Mutations in a minibinder directed at a bacterial thioesterase superfamily protein

A lone tryptophan marked one end of the binding site, at the start of an alanine-rich helix with an arginine near each end. The target was a thioesterase superfamily protein from Pseudomonadota, possibly a single domain of it, and the binder was a helical miniprotein of 90 residues. All structures and binding changes described here came from computation, and none was measured experimentally.

Target sequence: MRDVLKVGMGETLSFEVPREKTVPFLYPESAEFQAIPEVFATGYMIGLMEWCCVRSLAPALEDGEGSLGIAINVSHLAPTPPGARVVVEAKIIAIDGRKVSWHVVARDEVDLIGEGTIGRAVVRWSSFTQRLAEKAATIAARRATKPSGTD

Starting binder sequence: GNKMSDDEKKEYEENFKELDKILIIIEKLLKKLKNSKDAEEYREIIIVIEILIQFIEHIKADKNNISPEEVANALKVIKRIYDIIKKLIQ

Predicted complex (target, then binder):
Amino acid sequence: MRDVLKVGMGETLSFEVPREKTVPFLYPESAEFQAIPEVFATGYMIGLMEWCCVRSLAPALEDGEGSLGIAINVSHLAPTPPGARVVVEAKIIAIDGRKVSWHVVARDEVDLIGEGTIGRAVVRWSSFTQRLAEKAATIAARRATKPSGTD
Amino acid sequence: GNKMSDDEKKEYEENFKELDKILIIIEKLLKKLKNSKDAEEYREIIIVIEILIQFIEHIKADKNNISPEEVANALKVIKRIYDIIKKLIQ
């Protein structure tokens, strides 16, 4: 991780909300979510905020590095219909080693729709994929040794 | 300075050669399992192999930035996971 980030540095991202980023599309298997009107989903708004944070990290990433989300504390303050444009702003508020925190704000064409904080950790992909492979192998091994008749 | 010894350089290169050998083996295994009539029965094993390939490929991409100790430890982990895969196929 390059030492080029400073508190107060920011990034913006503009995005037109497609129908596929509305609540019924979060989990198509959920009858509960499919019964909710087509409005910009909180989970996708948070994803858009994270995308903005990811873009703000780009100058600091070395080869083989990326980032993963570690903390989200965001309020969704107003609904946004599909077709509306959302602008996200992310501003760095803390840097603690490889951990970075942002204040994030989202606005549609009418309202402030979201505000809060997001934390991400810069990681080496070789280290992350090791942990992922170990967990996947552990899960597979445990399933193979689990007794028949488990509810 | 901080150069690796000749023995450390040799071990480092040997460990990457071993990573390449394992990668070839598990890529062949992945292809065999995916083309099997019983591919759905191997679904969980296929997932583990795919993630292990990603791990090996990221280690190889970090060549020149990864320490000899880190490569040796990664190889131990890779071999342990490969042993689990072999047991699960039986």

In the starting model, helices 2 and 3 of the binder lay against the target helix that begins at W125. Binder residues V48, I51, F55, H58, V77, I81 and L88 covered much of its face, while charged binder residues paired with target R124, E134 and R143. Each design was made from, and compared with, the best sequence up to that point, called the parent sequence.

Design 1. E44D shortened an acidic side chain in binder helix 2, where the glutamate had rested against target R143 and formed a salt bridge with it. The mutation was predicted to strengthen binding, and this design became the parent sequence. D44 kept both interactions with R143 and also made contact with target A140. Aspartate carries the same charge on a chain shorter by one methylene, so it may have held the ion pair with less flexibility while fitting closer to the target helix.

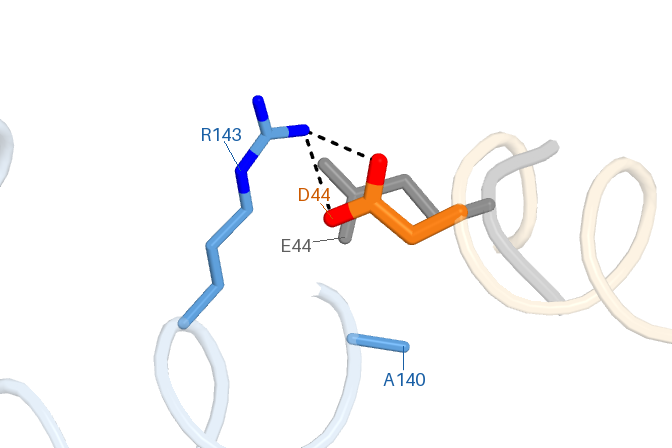
E44D is shown with target A140 and R143, with the old side chain in gray, the new one in orange and target residues in blue. Each close-up shows one of several predicted models, with close polar atoms joined by dashes; the description keeps to bonds found in a majority of the models.

Design 2. K37P placed a proline in a binder loop, replacing a lysine that had no persistent contact with the target. Predicted binding was essentially unchanged, and the parent sequence was retained. P37 also stayed clear of the target. Proline restricts the backbone, but neither that constraint nor the lost positive charge appeared to matter at this distance from the interface.

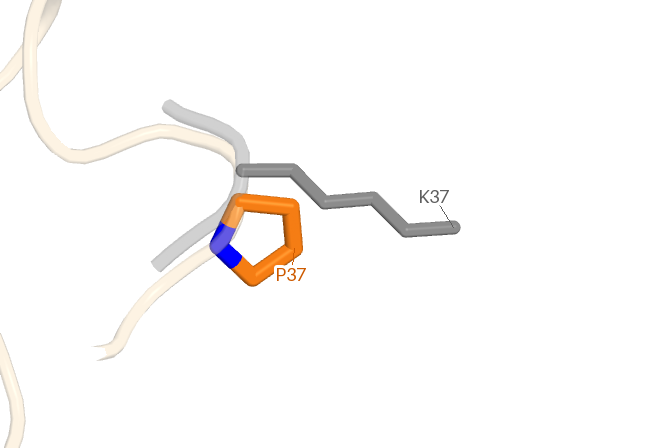
K37P is shown with no target residue near enough to draw.

Design 3. L52R put a long, charged side chain into binder helix 2, where the leucine had only grazed target A133. This mutation was predicted to weaken binding severely and was discarded. The variant could not be placed on the target with confidence, so no contacts could be assigned to R52. A plausible explanation was that arginine was too large and too polar for a sheltered position facing an alanine, which offers no partner for a charge. It may also have disturbed the packing between the binder's own helices.

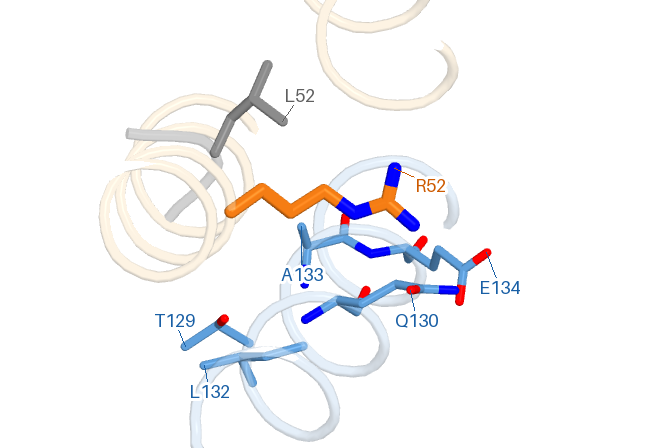
L52R is shown with the variant superimposed on the pose of the parent sequence, beside target T129, Q130, L132, A133 and E134.

Design 4. F55H+H58T changed two residues on successive turns of binder helix 2. In the parent sequence, F55 lay against target S126, T129 and Q130, and H58 against W125, S126 and T129. The pair left predicted binding about where it had been and was not carried forward. H55 stayed against T129 and Q130 and formed hydrogen bonds to T129 and the backbone of Q130, while T58 reached the same residues as the histidine it replaced. Elsewhere, target S126 lost its contact with binder I59 and its hydrogen bond to binder D62. The new polar interactions may have offset these losses, although the two mutations were not tested separately.

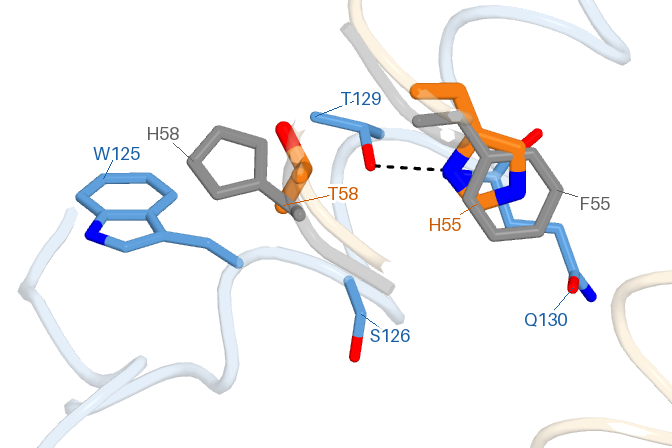
F55H+H58T is shown with target W125, S126, T129 and Q130.

Design 5. I45T+A74M introduced a smaller, polar residue in binder helix 2 and a longer, hydrophobic one in helix 3. Neither I45 nor A74 had made a lasting contact with the target. Together the mutations were predicted to strengthen binding, and both joined D44 in the new parent sequence. T45 remained out of contact, whereas M74 reached target S126, which in turn lost its contact with binder I59 and its hydrogen bond to binder D62. The flexible methionine may have filled space that alanine left open. Because neither mutation was made alone, an indirect contribution from T45 could not be excluded.

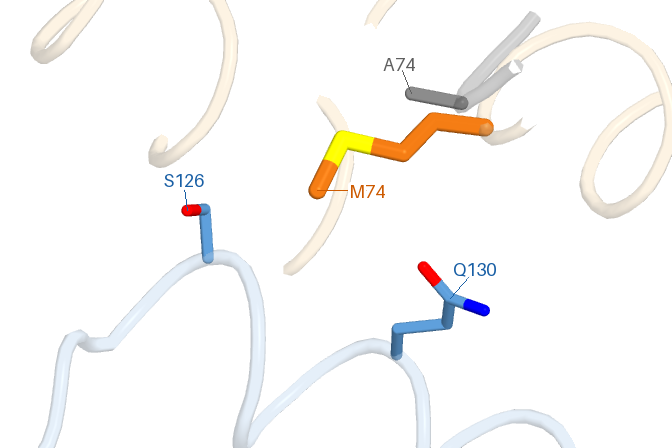
A74M is shown with target S126 and Q130.

Design 6. D38R reversed the charge of a binder loop residue that lay away from the target. No appreciable change in binding was predicted, and the mutation was not kept. R38 found no partner on the target, which suggested that charge in this loop had little bearing on the interface.

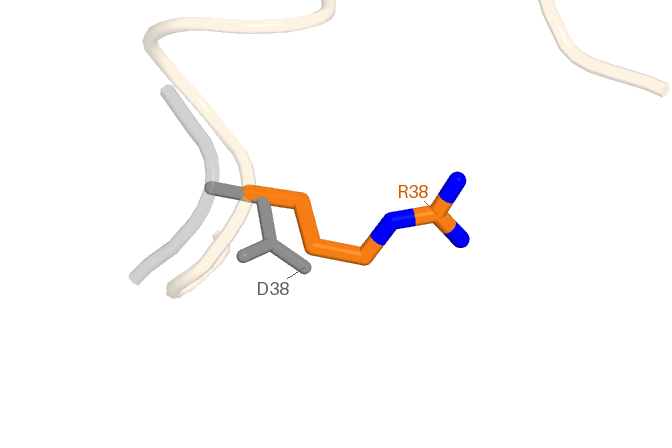
D38R is shown without target residues, as none lay close enough.

Design 7. D44G+I51V trimmed two side chains in binder helix 2. D44 had contacted target A140 and formed the salt bridge with R143, and I51 had sat against target L132 and A133. The combination was predicted to weaken binding, so the parent sequence stood. G44 only brushed A140 and no longer engaged R143, while V51 still met L132 and A133. A salt bridge also appeared between binder D62 and target R124. Loss of the R143 ion pair was a likely cause of the decline, but glycine's tendency to destabilize helices and the smaller hydrophobic surface of valine could also have contributed.

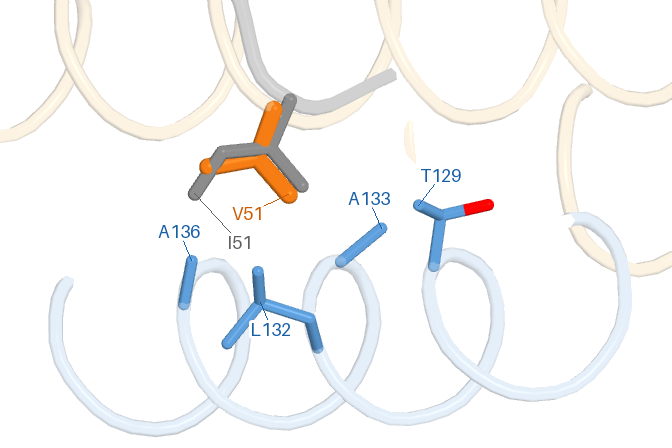
I51V is shown with target T129, L132, A133 and A136.

Design 8. N73Q lengthened an amide side chain in binder helix 3, at a position that had not engaged the target. The design was predicted to bind much as the parent sequence did and was set aside. Q73 likewise made no regular contact. The salt bridge between binder D62 and target R124 appeared again, and its presence after such unrelated mutations suggested a pairing that came and went easily in the models.

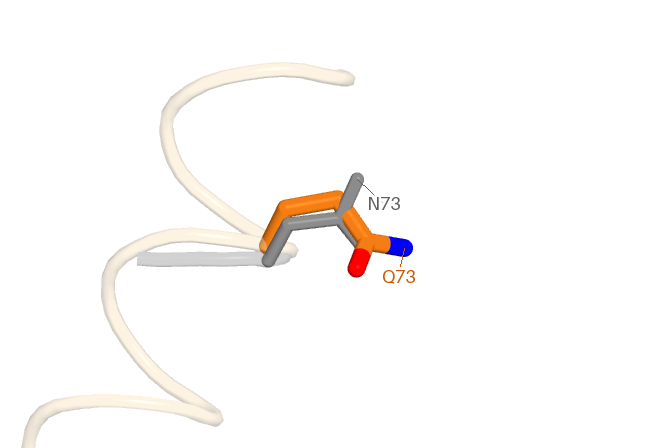
N73Q is shown with no target residue within drawing range.

Design 9. N64K added a positive charge to the loop between binder helices 2 and 3, where the asparagine had no consistent target partner. The predicted effect on binding was negligible, and the parent sequence was kept. Although target D63 lay nearby, K64 formed no stable interaction with it, perhaps because a flexible, exposed lysine gains little from leaving water. Binder D62 again paired with target R124.

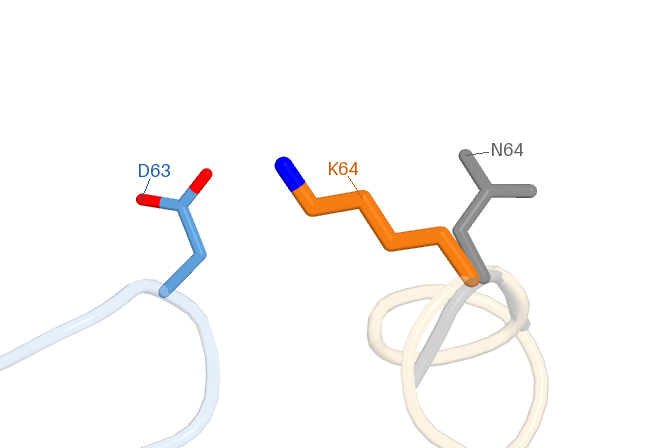
N64K is shown with target D63.

Design 10. I66V removed a methyl group from a residue in the same binder loop that had lightly touched target R124 and S126. Binding was predicted to stay about the same, and the mutation was dropped. V66 retained only a marginal contact with R124, and the bridge from binder D62 to R124 was present. The isoleucine had probably buried too little target surface for its shortening to matter.

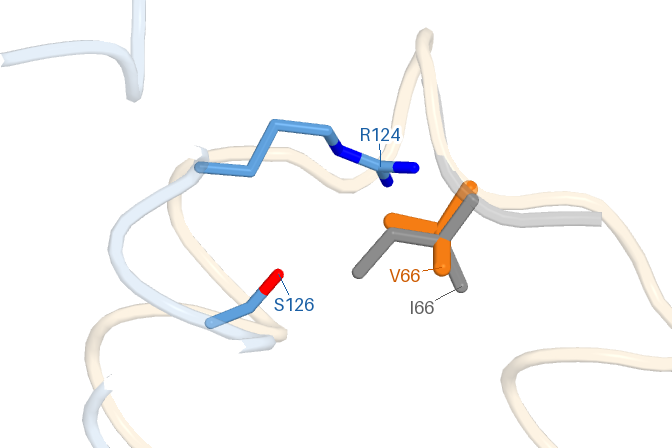
I66V is shown with target R124 and S126.

Design 11. R80H replaced the arginine in binder helix 3 that formed a salt bridge with target E134. This was predicted neither to strengthen nor to weaken binding noticeably, and it was not adopted. The shorter, mostly uncharged H80 lost contact with the target, while binder D62 paired with target R124. The bridge to E134 may have been worth little, as is common for exposed ion pairs, or the D62 pairing may have compensated.

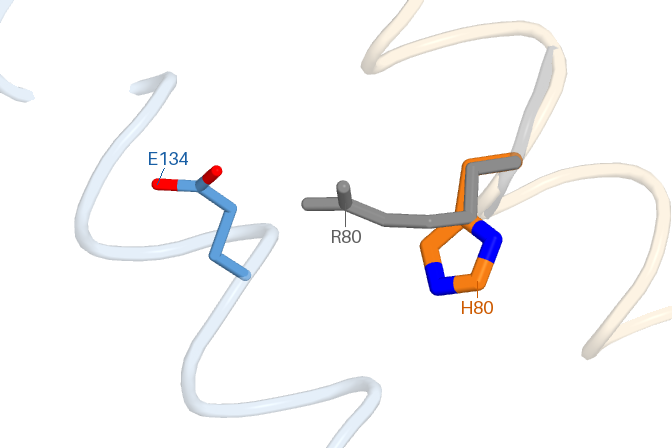
R80H is shown with target E134.

Design 12. V48A+Q54M altered two positions in binder helix 2. V48 had covered target A136 and A137, and Q54 had just reached target T129. Predicted binding held level, leaving the parent sequence in place. A48 kept A136 but lost A137, and M54 settled against T129. In addition, binder F55 gained contact with target A133, and binder D62 paired with target R124. Hydrophobic contact lost at one position may have been recovered at the other, though the separate effects were unknown.

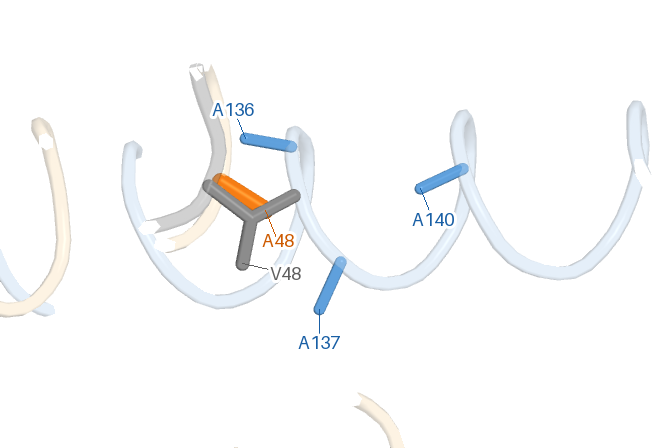
V48A is shown with target A136, A137 and A140.

Design 13. I84V shortened a side chain in binder helix 3 that made glancing contact with target A137 and A141. It had no clear effect on predicted binding and was not retained. V84 skimmed the same two alanines, consistent with a peripheral position where either branched hydrophobic residue sufficed.

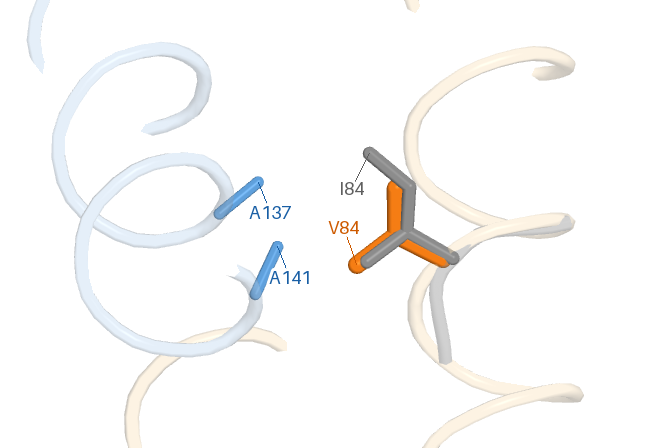
I84V is shown with target A137 and A141.

Design 14. I66M exchanged the branched isoleucine in the binder loop, in slight contact with target R124 and S126, for an unbranched side chain. The prediction was for binding similar to that of the parent sequence, which was kept. M66 touched the same residues just as lightly, and the bridge between binder D62 and target R124 recurred. Taken with I66V, this suggested that the position was insensitive to modest changes in hydrophobic size and shape.

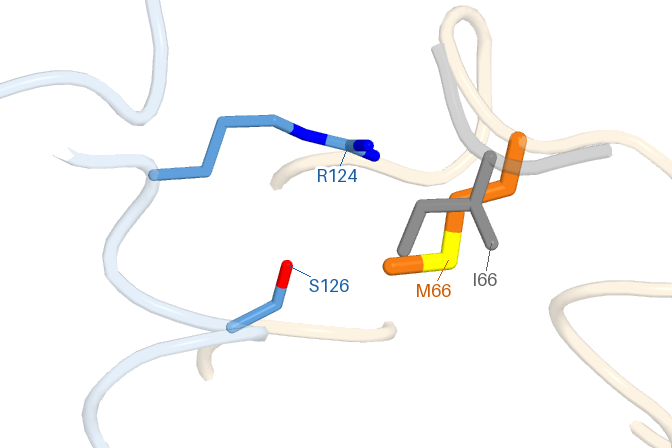
I66M is shown with target R124 and S126.

Design 15. G1S+N73Q combined a change at the binder's N-terminus with the helix 3 mutation from design 8. Neither original residue had maintained contact with the target. Predicted binding was again effectively unaltered, and neither mutation was carried forward. S1 and Q73 both remained off the interface, which probably explained the result, and binder D62 once more paired with target R124.

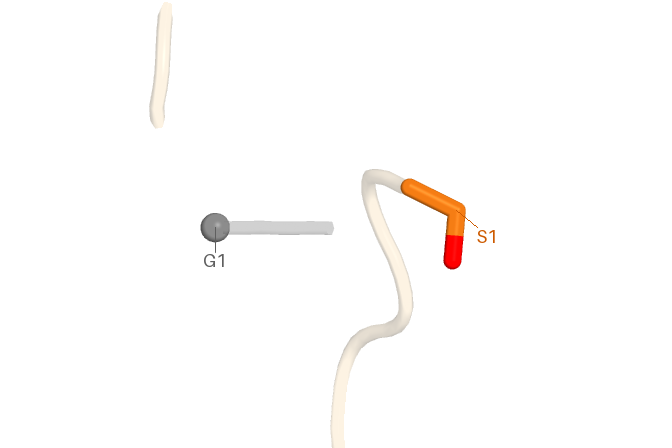
G1S is shown with the parent binder superimposed on the new pose and no target residue close enough to draw.

The best sequence overall was design 5, which carried E44D+I45T+A74M relative to the start. It was predicted to bind more strongly than the starting binder, and its interface was modelled with confidence.

Final binder sequence: GNKMSDDEKKEYEENFKELDKILIIIEKLLKKLKNSKDAEEYRDTIIVIEILIQFIEHIKADKNNISPEEVANMLKVIKRIYDIIKKLIQ

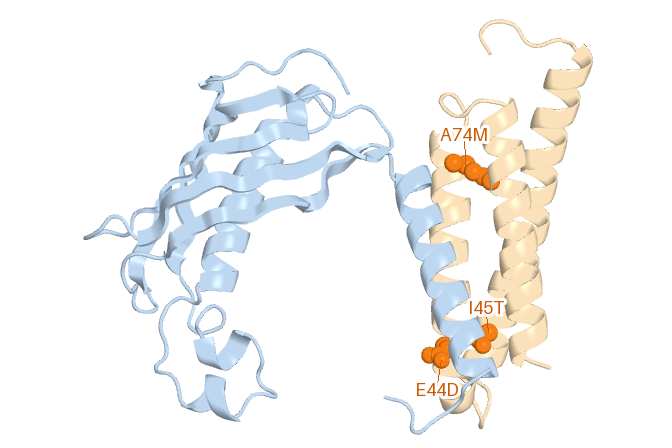
The whole final complex is shown with the target in pale blue, the binder in pale orange and the side chains that differ from the start as orange spheres.

Overall, the predictions favored a binder that covered the target's alanine-rich helix with hydrophobic side chains. Binder V48, I51, I81 and L88 supplied this surface over target L132, A133, A136, A137 and A140. Toward the more polar tryptophan end, binder F55, H58, M74 and V77 covered target W125, S126, T129 and Q130. Polar replacements at binder positions 55 and 58 were tolerated together, and methionine at 74 was favored in combination with threonine at 45.

At the ends of the site, the predictions favored acidic partners for the target's arginines. Aspartate was preferred to glutamate at binder position 44 opposite R143, while binder E70 and the backbone of binder N65 engaged R124. The salt bridge from binder R80 to target E134 appeared dispensable, and the mutations tried in the binder's loops made little difference. The changes to avoid, according to the predictions, were arginine at binder position 52 beside target A133 and, less severely, the combined trimming of binder D44 and I51.